# Single and paired edits to a minibinder against a HIT domain-containing protein

The target was a HIT domain-containing protein.

Target sequence: MRYSKPIAESNPFTLDPRLAHDTLRLGALDLCDVLLFDDSRYDWVILVPRVADCVELLDLDADQQILLATEIKYISERLKQRQPSAKLNIGALGNVVSQLHVHILLRHPDDPAWPGPVWGHSPAQRHSNDSAAQRLADFREFLF

Starting minibinder sequence: KLFTFEYENGKLFLYDEDGNEYAERNKDGSFIQKDSAEEDGLTDQIVKEMREIYKEFKEEEKKQ

Predicted starting complex, target first:
Amino acid sequence: MRYSKPIAESNPFTLDPRLAHDTLRLGALDLCDVLLFDDSRYDWVILVPRVADCVELLDLDADQQILLATEIKYISERLKQRQPSAKLNIGALGNVVSQLHVHILLRHPDDPAWPGPVWGHSPAQRHSNDSAAQRLADFREFLF
Amino acid sequence: KLFTFEYENGKLFLYDEDGNEYAERNKDGSFIQKDSAEEDGLTDQIVKEMREIYKEFKEEEKKQ
């Protein structure tokens, strides 16, 4: 079954430029854009609901909150399948970037920030161009 | 922008005008945007369209 249709943008959502600058785009799910935080030390995914003017979790309606929880579960399962012994950290911190975004990252006892939070610990170690391309391809394969 | 939708075996595919695969919607309801997808601001509308079209094709498939 097949047909063609023109599609035009109708949603005023725009990813915050600071998030765009600090991440590499992995893809998209039903509600969220899926980003990889640009720090080679961590397996660190960020979900951003494509909802305009969304600052707090309560700005999502009930169905959107359920869908967000489903997408967090989707990403979390796939991260844990790759590294079963790692600990998940999940959080939303809006003091620097107010646009709602949810961090999902793997932690282990040898990581630089252990046992403290990664937020505010040390400057990110950005990927080289070649490393970024390899990381994106690997993550897209096991997440999608 | 013109996109082509193709439903096959419970999976919905989206192709751009050049015939490159742009996105998929799988049987489990997951949406995947391919590497070749342009950053053109259309992602949210594409997700909505693929959701509606997936429902339509599922209904047609059941009718036999």
């Amino acid at each position: 079954m097949r047909y063609s249709k023109p599609i035009a943008e109708s949603n005023p959502f725009t990813l915050d430029p600071r998030l765009a600058h600090d991440t590499l785009r992995l893809g998209a799910l039903d509600l969220c854009d899926v980003l990889l935080f640009d720090d080679s030390r961590y397996d660190w995914v960020i979900l951003v609901p494509r909802v305009a003017d969304c600052v707090e979790l309560l700005d999502l309606d009930a169905d959107q909150q359920i869908l967000l929880a489903t997408e967090i579960k989707y990403i979390s399962e796939r991260l844990k399948q790759r590294q079963p012994s790692a600990k998940l950290n999940i959080g939303a911190l809006g003091n620097v970037v107010s646009q709602l975004h949810v961090h999902i990252l793997l932690r282990h006892p040898d990581d630089p920030a252990w046992p403290g939070p990664v937020w505010g610990h040390s400057p990110a170690q950005r990927h080289s161009n070649d490393s970024a391309a390899q990381r994106l391809a690997d993550f897209r394969e096991f997440l999608f | 922008k013109l996109f082509t939708f193709e439903y096959e075996n419970g999976k919905l595919f989206l192709y751009d005008e050049d015939g490159n695969e742009y996105a998929e919607r799988n049987k489990d309801g997951s949406f995947i945007q391919k590497d070749s997808a342009e950053e053109d601001g259309l992602t949210d509308q594409i997700v909505k369209e693929m959701r509606e079209i997936y429902k339509e094709f599922k209904e047609e498939e059941k009718k036999q």

All structures and outcomes described here are predictions from a model, and none was measured in an experiment.

## Lys1→Met and Gln33→Lys

The mutant carrying Lys1→Met and Gln33→Lys was less likely to bind, by the model, than the starting design, which remained the baseline. Binder Lys1 had made a backbone hydrogen bond with target Ile7, and Gln33, in the binder's fourth strand, had hydrogen-bonded to target Arg25. The mutant could not be placed reliably on the target. A lysine facing Arg25 may have been repelled, although the two edits were not separated.

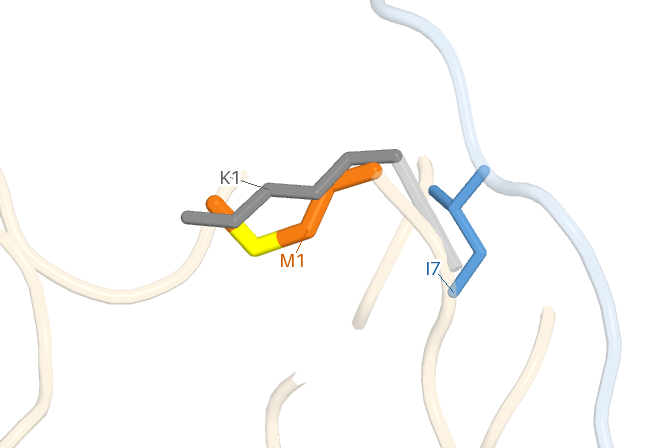
Lys1→Met is overlaid on the baseline pose near target Ile7, with the old side chain in gray, the new one in orange and target residues in blue. Only one of the repeated predictions is pictured each time, with dashes for its possible hydrogen bonds; the text counts only contacts that most of the models share.

## Tyr7→Phe and Ile32→Thr

Combining Tyr7→Phe with Ile32→Thr reduced predicted binding. Tyr7, in the binder's first strand, had paired through its backbone with target Met1 and also rested against that residue, while binder Ile32 had contacted target Phe144. No dependable binding arrangement emerged. Threonine offers an aromatic ring less nonpolar surface than isoleucine does, but the missing tyrosine hydroxyl could also have mattered.

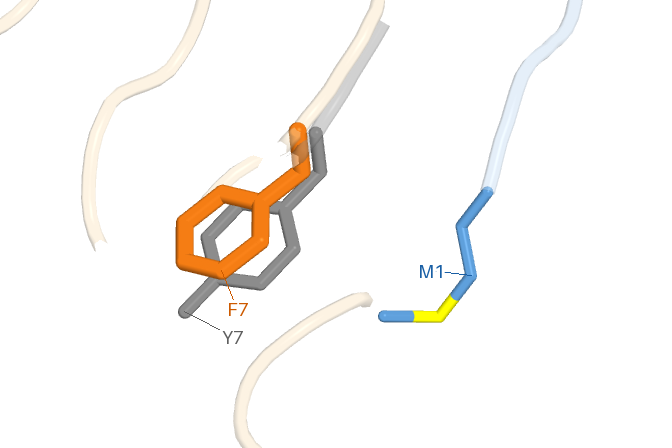
Tyr7→Phe is overlaid on the baseline pose beside target Met1.

## Asp44→Ser

With Asp44→Ser, the modelled interaction got weaker. Asp44, in the binder's second helix, had formed a hydrogen bond to target Asn11 and a salt bridge with target Arg50, both loop residues. The mutant's position on the target was uncertain. Serine is short and uncharged, so it probably could not serve these partners as the carboxylate had.

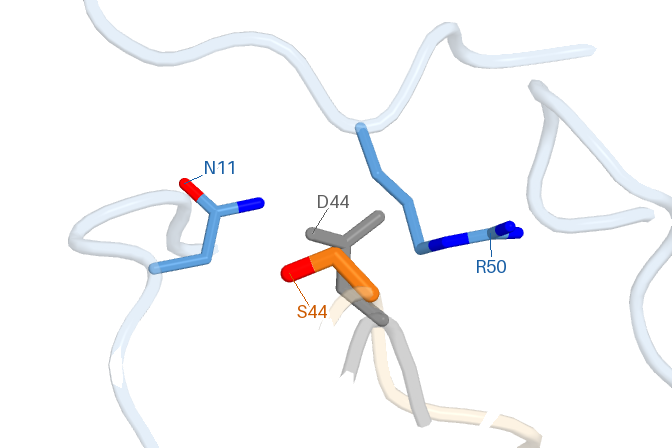
Asp44→Ser is overlaid on the baseline pose with target Asn11 and Arg50.

## Asp44→Gln and Ile53→Glu

Predicted binding fell when Asp44→Gln was paired with Ile53→Glu, and the model settled on no clear complex. Glutamine removed the charge that had engaged target Arg50 and lengthened the side chain facing Asn11. Further along the same binder helix, glutamate introduced a charge where Ile53 had lain against target Tyr3. Either edit could have been responsible.

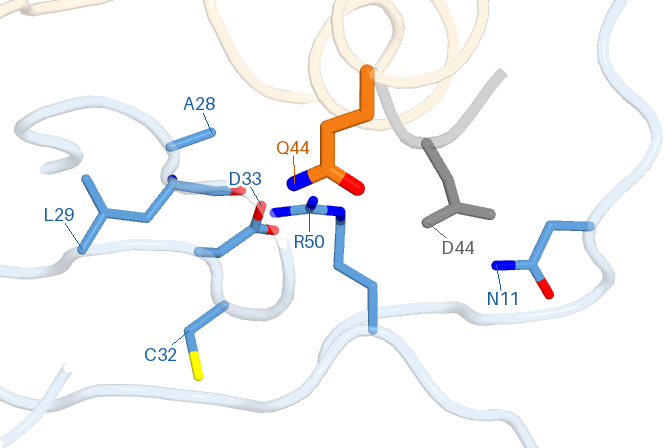
Asp44→Gln is overlaid on the baseline pose among target residues including Asn11, Asp33 and Arg50.

## Gln45→Glu

The Gln45→Glu mutant was less likely to bind, by the model. Gln45, in the binder's second helix, had touched target Ile7 and hydrogen-bonded to target Ser10, and the mutant had no well-defined placement. Glutamate has nearly the same shape but cannot donate a side-chain hydrogen bond, and its charge may have been unwelcome near target Glu9.

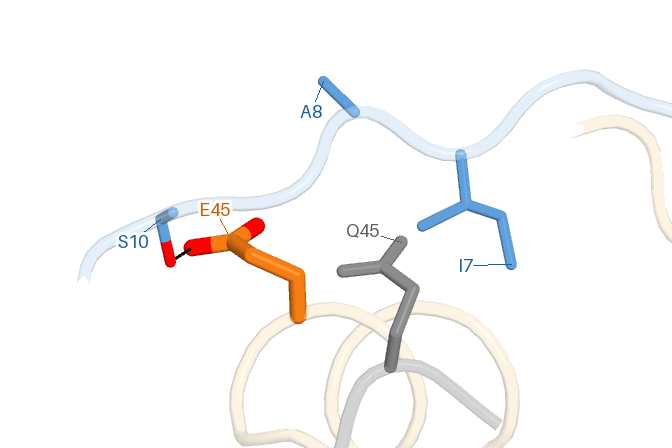
Gln45→Glu is shown with target Ile7, Ala8 and Ser10.

## Phe3→Leu and Asp44→Asn

Phe3→Leu together with Asp44→Asn weakened the modelled interaction. Phe3, in the binder's first strand, had made a backbone hydrogen bond with target Lys5 and leaned on target Ile7. Leucine offered less surface there, while asparagine kept the size of Asp44 without the charge for a salt bridge to target Arg50. The model could not position the mutant with confidence, and neither loss could be singled out.

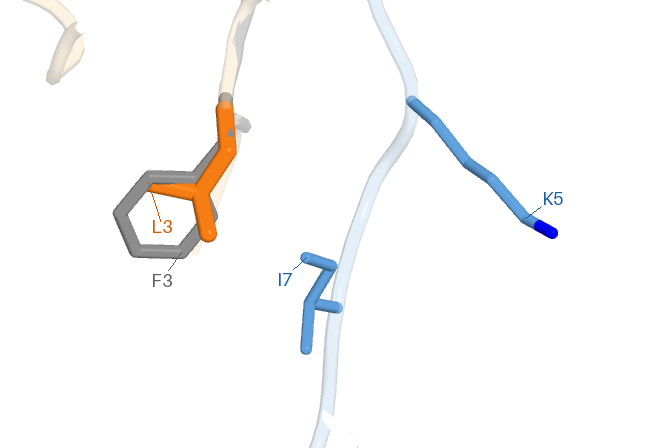
Phe3→Leu is overlaid on the baseline pose with target Lys5 and Ile7.

## Gln33→Gly

Gln33→Gly lowered predicted binding and left the pose unresolved. The edit removed the binder side chain that had hydrogen-bonded to target Arg25. Glycine also makes a backbone more flexible and is usually a poor strand residue, so the cost may have come from loosening the fourth strand rather than from losing that bond.

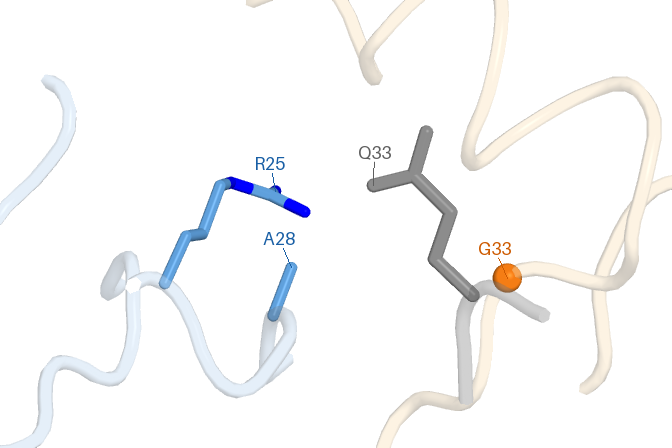
Gln33→Gly is shown with target Arg25 and Ala28.

## Asp44→Glu

For Asp44→Glu, the model judged binding less likely and found no trustworthy pose. Glutamate retained the negative charge that had paired with target Arg50 but carried it one methylene further out. Taken with the serine mutant, this suggested that the site between target Asn11 and Arg50 required both the charge and the short reach of aspartate.

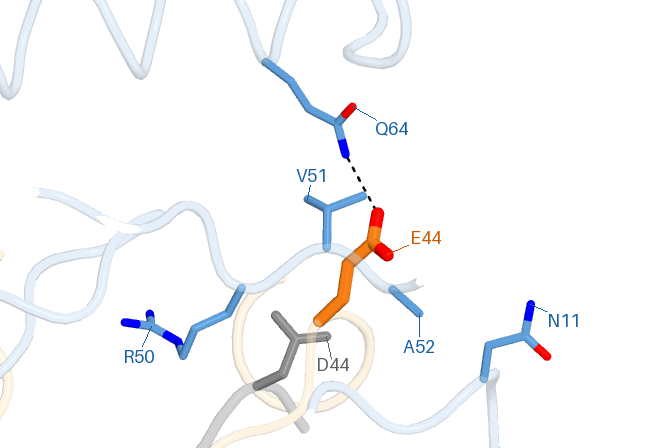
Asp44→Glu is shown among target residues including Asn11, Arg50 and Gln64.

## Phe31→Val

The modelled interaction was weaker after Phe31→Val. The ring of Phe31, in the binder's fourth strand, had covered target Ala28 and Leu29, and the smaller valine gave no reliable complex. The starting design, still the baseline, may have had too little other nonpolar contact in this region to spare the ring.

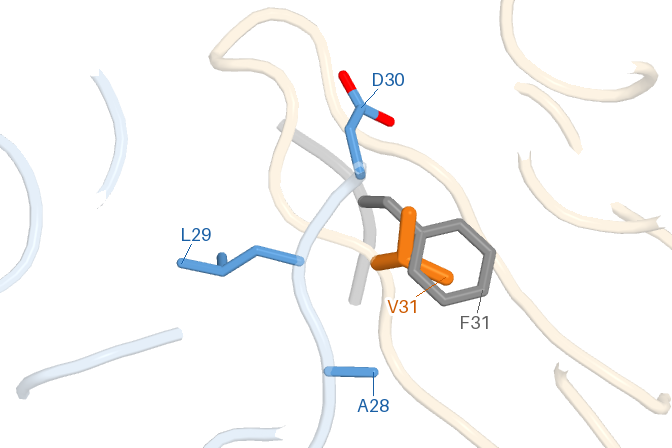
Phe31→Val is shown with target Ala28, Leu29 and Asp30.

## Ser30→Phe and Glu56→Ile

Ser30→Phe with Glu56→Ile improved predicted binding, and this mutant became the baseline. Ser30, in the binder's fourth strand, had made no consistent contact, whereas Phe30 reached target Thr70 and the helical residue Tyr74. In the binder's second helix, Glu56 had only grazed target Tyr3, and Ile56 had no persistent partner. Binder Phe5 also gained contact with Tyr3. The new aromatic contact was the more plausible source of the gain, though neither edit was tried alone.

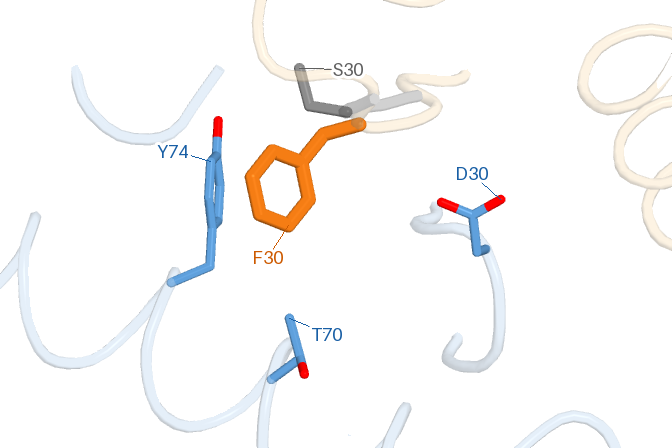
Ser30→Phe is shown with target Asp30, Thr70 and Tyr74.

## Lys1→Met

On its own, Lys1→Met left predicted binding essentially unchanged, and it was not kept. Binder Met1 made the same backbone hydrogen bond with target Ile7 that Lys1 had, an interaction that needs no particular side chain. This pointed toward Gln33→Lys as the costly edit in the first mutant, although the baseline had since changed.

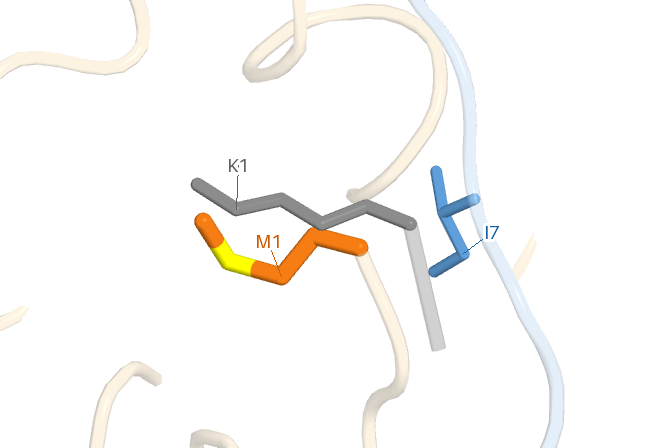
Lys1→Met is shown beside target Ile7.

## Phe30→Glu and Arg51→Lys

The mutant with Phe30→Glu and Arg51→Lys was far less likely to bind, by the model, and could not be placed with any certainty. Glutamate put a charge where binder Phe30 had met target Thr70 and Tyr74. Lysine kept the positive charge of binder Arg51 but lacked the guanidinium group that had formed a salt bridge with target Asp30. Losing the ring seemed the more drastic change, but the pair did not prove this.

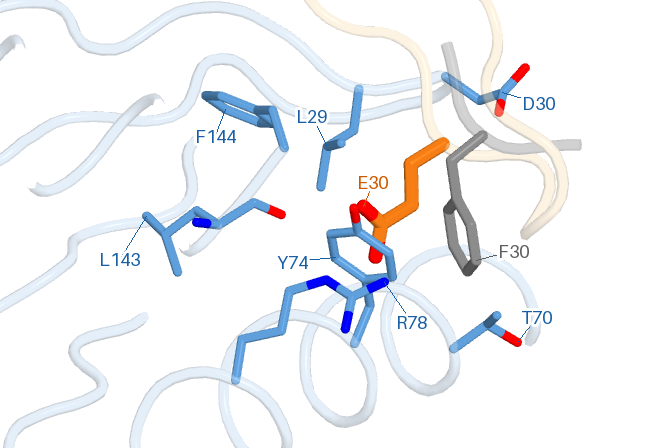
Phe30→Glu is overlaid on the baseline pose among target residues including Thr70, Tyr74, Leu143 and Phe144.

## Leu42→Arg

Leu42→Arg made no appreciable difference to predicted binding, so the baseline stood. Like the leucine, Arg42 in the binder's second helix lay against target Ala8 and Glu9. It added a salt bridge with Glu9 and a hydrogen bond to the backbone of target Ile7, while binder Lys34 gained a backbone hydrogen bond to target Arg140. These polar bonds may only have repaid the cost of displacing water.

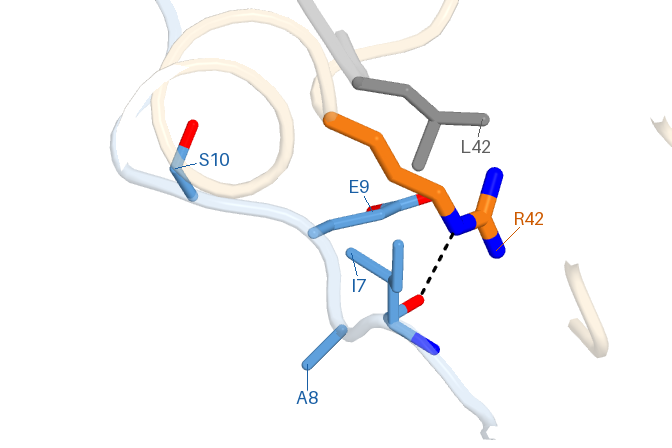
Leu42→Arg is shown with target Ile7, Ala8, Glu9 and Ser10.

## Phe31→Pro and Ile53→Asn

Predicted binding dropped sharply with Phe31→Pro and Ile53→Asn, and no convincing pose remained. Binder Phe31 had contacted target Ala28, Leu29 and Asp30, and binder Ile53 had contacted target Tyr3. Proline lacks a backbone amide hydrogen and fits poorly within a strand, so it may have distorted this part of the binder. Asparagine, meanwhile, made the Tyr3 contact more polar.

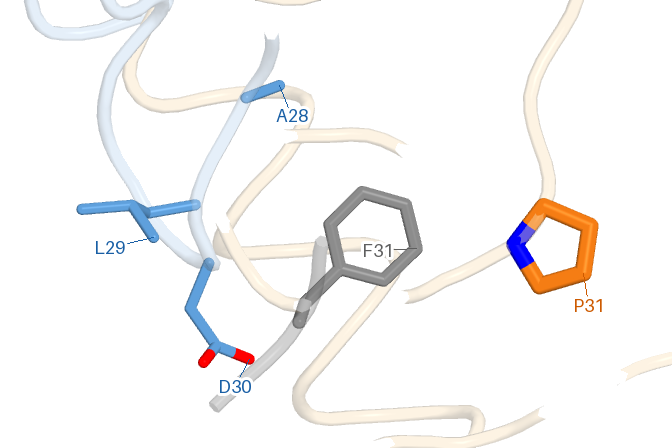
Phe31→Pro is overlaid on the baseline pose with target Ala28, Leu29 and Asp30.

## Ile53→Asn

With Ile53→Asn alone, the modelled interaction stayed about as strong, and the edit was not carried forward. Binder Asn53 preserved the contact with target Tyr3 and added a hydrogen bond to it. Because the same baseline tolerated this edit, proline at position 31 was the likely cause of the preceding loss.

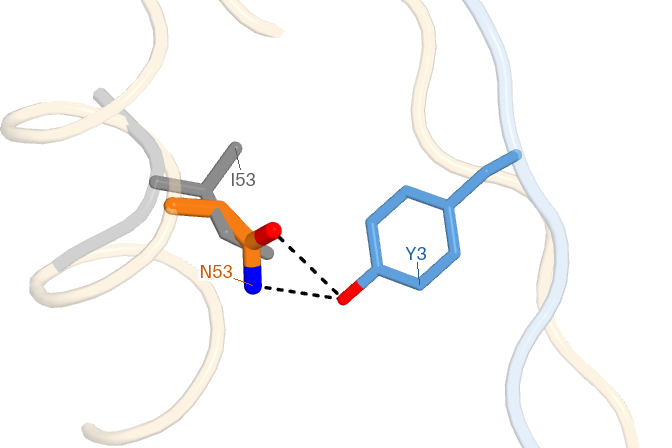
Ile53→Asn is shown beside target Tyr3.

## Gln33→Leu

Gln33→Leu made the modelled interaction much stronger and gave a new baseline. Binder Gln33 had hydrogen-bonded to target Arg25 and met target Ala28 through both a backbone hydrogen bond and close contact, yet Leu33 only brushed Ala28. Elsewhere, binder Lys11, Glu24 and Asn26 all came against target Phe144. Binder Phe5 and Ile46 lost contact with target Ile7, and binder Arg25 lost its salt bridge with target Asp30.

The leucine's own contacts did not explain the gain, which may have reflected the binder reseating around Phe144. The bond to target Arg25 was evidently dispensable here, and an uncharged side chain able to support the strand would fit the results with lysine and glycine as well.

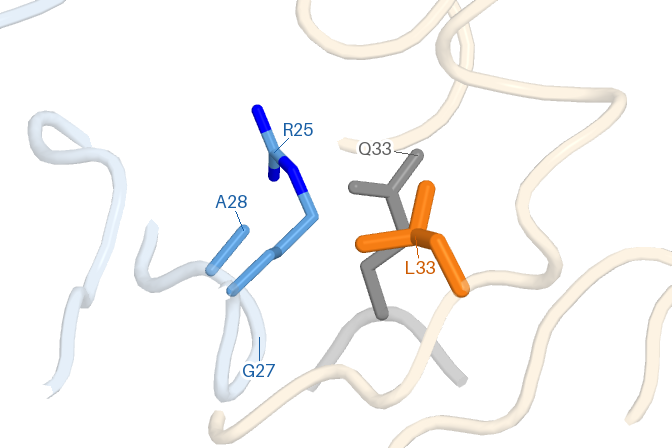
Gln33→Leu is shown with target Arg25, Gly27 and Ala28.

## Phe31→Val with Phe30, Leu33 and Ile56 present

Introduced into this baseline, Phe31→Val increased predicted binding and was retained. Binder Val31 kept the backbone hydrogen bond with target Ala28 but gave up the ring's contacts with Ala28 and Leu29. Binder Gln45 gained contact with target Ala8, and binder Arg51 formed a salt bridge with target Asp30.

The same edit had been unfavorable in the starting design. With Phe30 and Leu33 in place, the ring was perhaps no longer needed, and a compact, strand-favoring valine may have let the second helix settle closer.

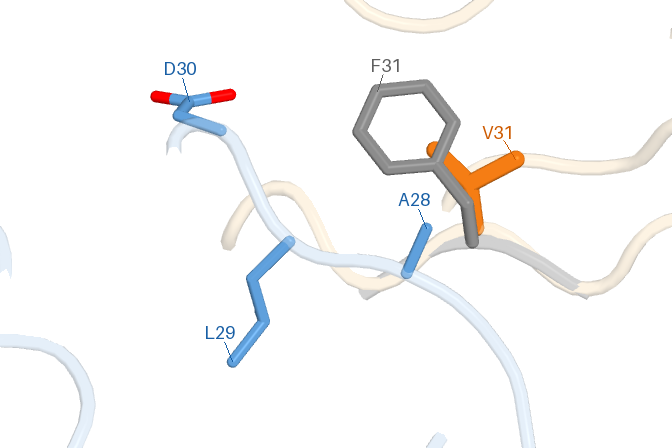
Phe31→Val is shown with target Ala28, Leu29 and Asp30.

## Leu2→Lys and Asn26→Ile

After Leu2→Lys and Asn26→Ile, the model rated binding far less likely. Leu2, in the binder's first strand, had lain against target Lys5 and Pro6, whereas Lys2 met Ser4 and Lys5, bringing like charges together. Asn26, in the binder's third strand, had hydrogen-bonded to target Tyr74 and the backbone of Phe144. Ile26 still touched Phe144 but made neither bond.

Binder Lys11 and Glu24 also left Phe144, and Gln45 left target Ala8. New contacts of binder Ile46 with target Ile7 and of Arg51 with target Asp30 did not compensate. Disruption around Phe144 was a plausible cause, although Lys2 may have contributed.

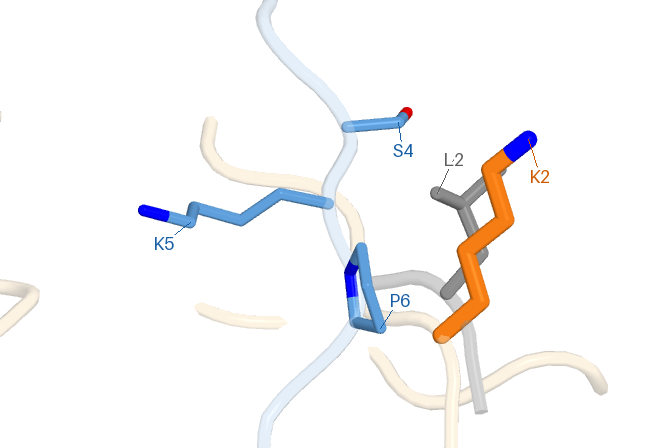
Leu2→Lys is shown with target Ser4, Lys5 and Pro6.

## The final design and the target's preferences

The best design overall carried Ser30→Phe, Phe31→Val, Gln33→Leu and Glu56→Ile. Its predicted binding was greatly improved over the start, and its interface was modelled with confidence.

Final sequence: KLFTFEYENGKLFLYDEDGNEYAERNKDGFVILKDSAEEDGLTDQIVKEMREIYKIFKEEEKKQ

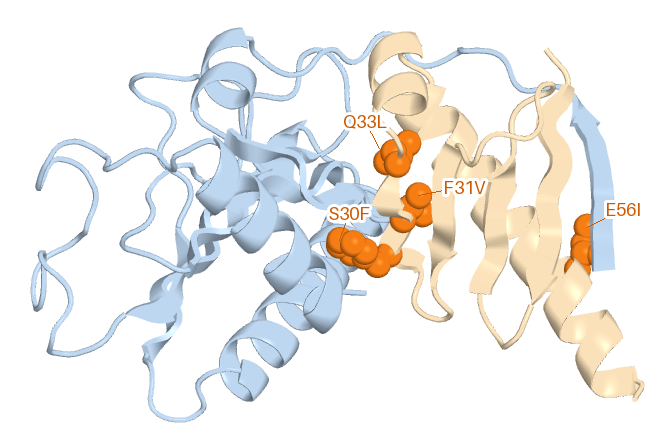
The whole final complex is shown with the target in pale blue, the binder in pale orange and the side chains that differ from the start as orange spheres.

The predictions favored a binder that engaged several regions at once. Its first strand paired with the target's N-terminal strand through the backbone at Phe3, Phe5 and Tyr7, with the rings covering target Met1, Tyr3 and Ile7. Its second helix supplied aspartate at position 44 for target Asn11 and Arg50, neutral glutamine at 45 beside target Ile7 and Ala8, and arginine at 51 for target Asp30.

The predictions also favored a large nonpolar side chain at binder position 30, where phenylalanine finally sat among target Leu26, Gly27, Leu29, Val34, Tyr74, Leu143 and Phe144. Binder Lys11, Glu24, Asn26 and Ile32 surrounded Phe144, with Asn26 providing hydrogen bonds. Leucine was preferred at 33, and valine at 31 only once the other retained edits were present. Positions 1, 42 and 53 tolerated methionine, arginine and asparagine, respectively, without predicted benefit.

The model disfavored every tested replacement of Asp44, glutamate at 45, glycine at 33 and, by inference, proline at 31. Charge at 30 or 33, lysine at 2 and loss of the Asn26 amide also appeared best avoided, though that evidence came only from paired edits.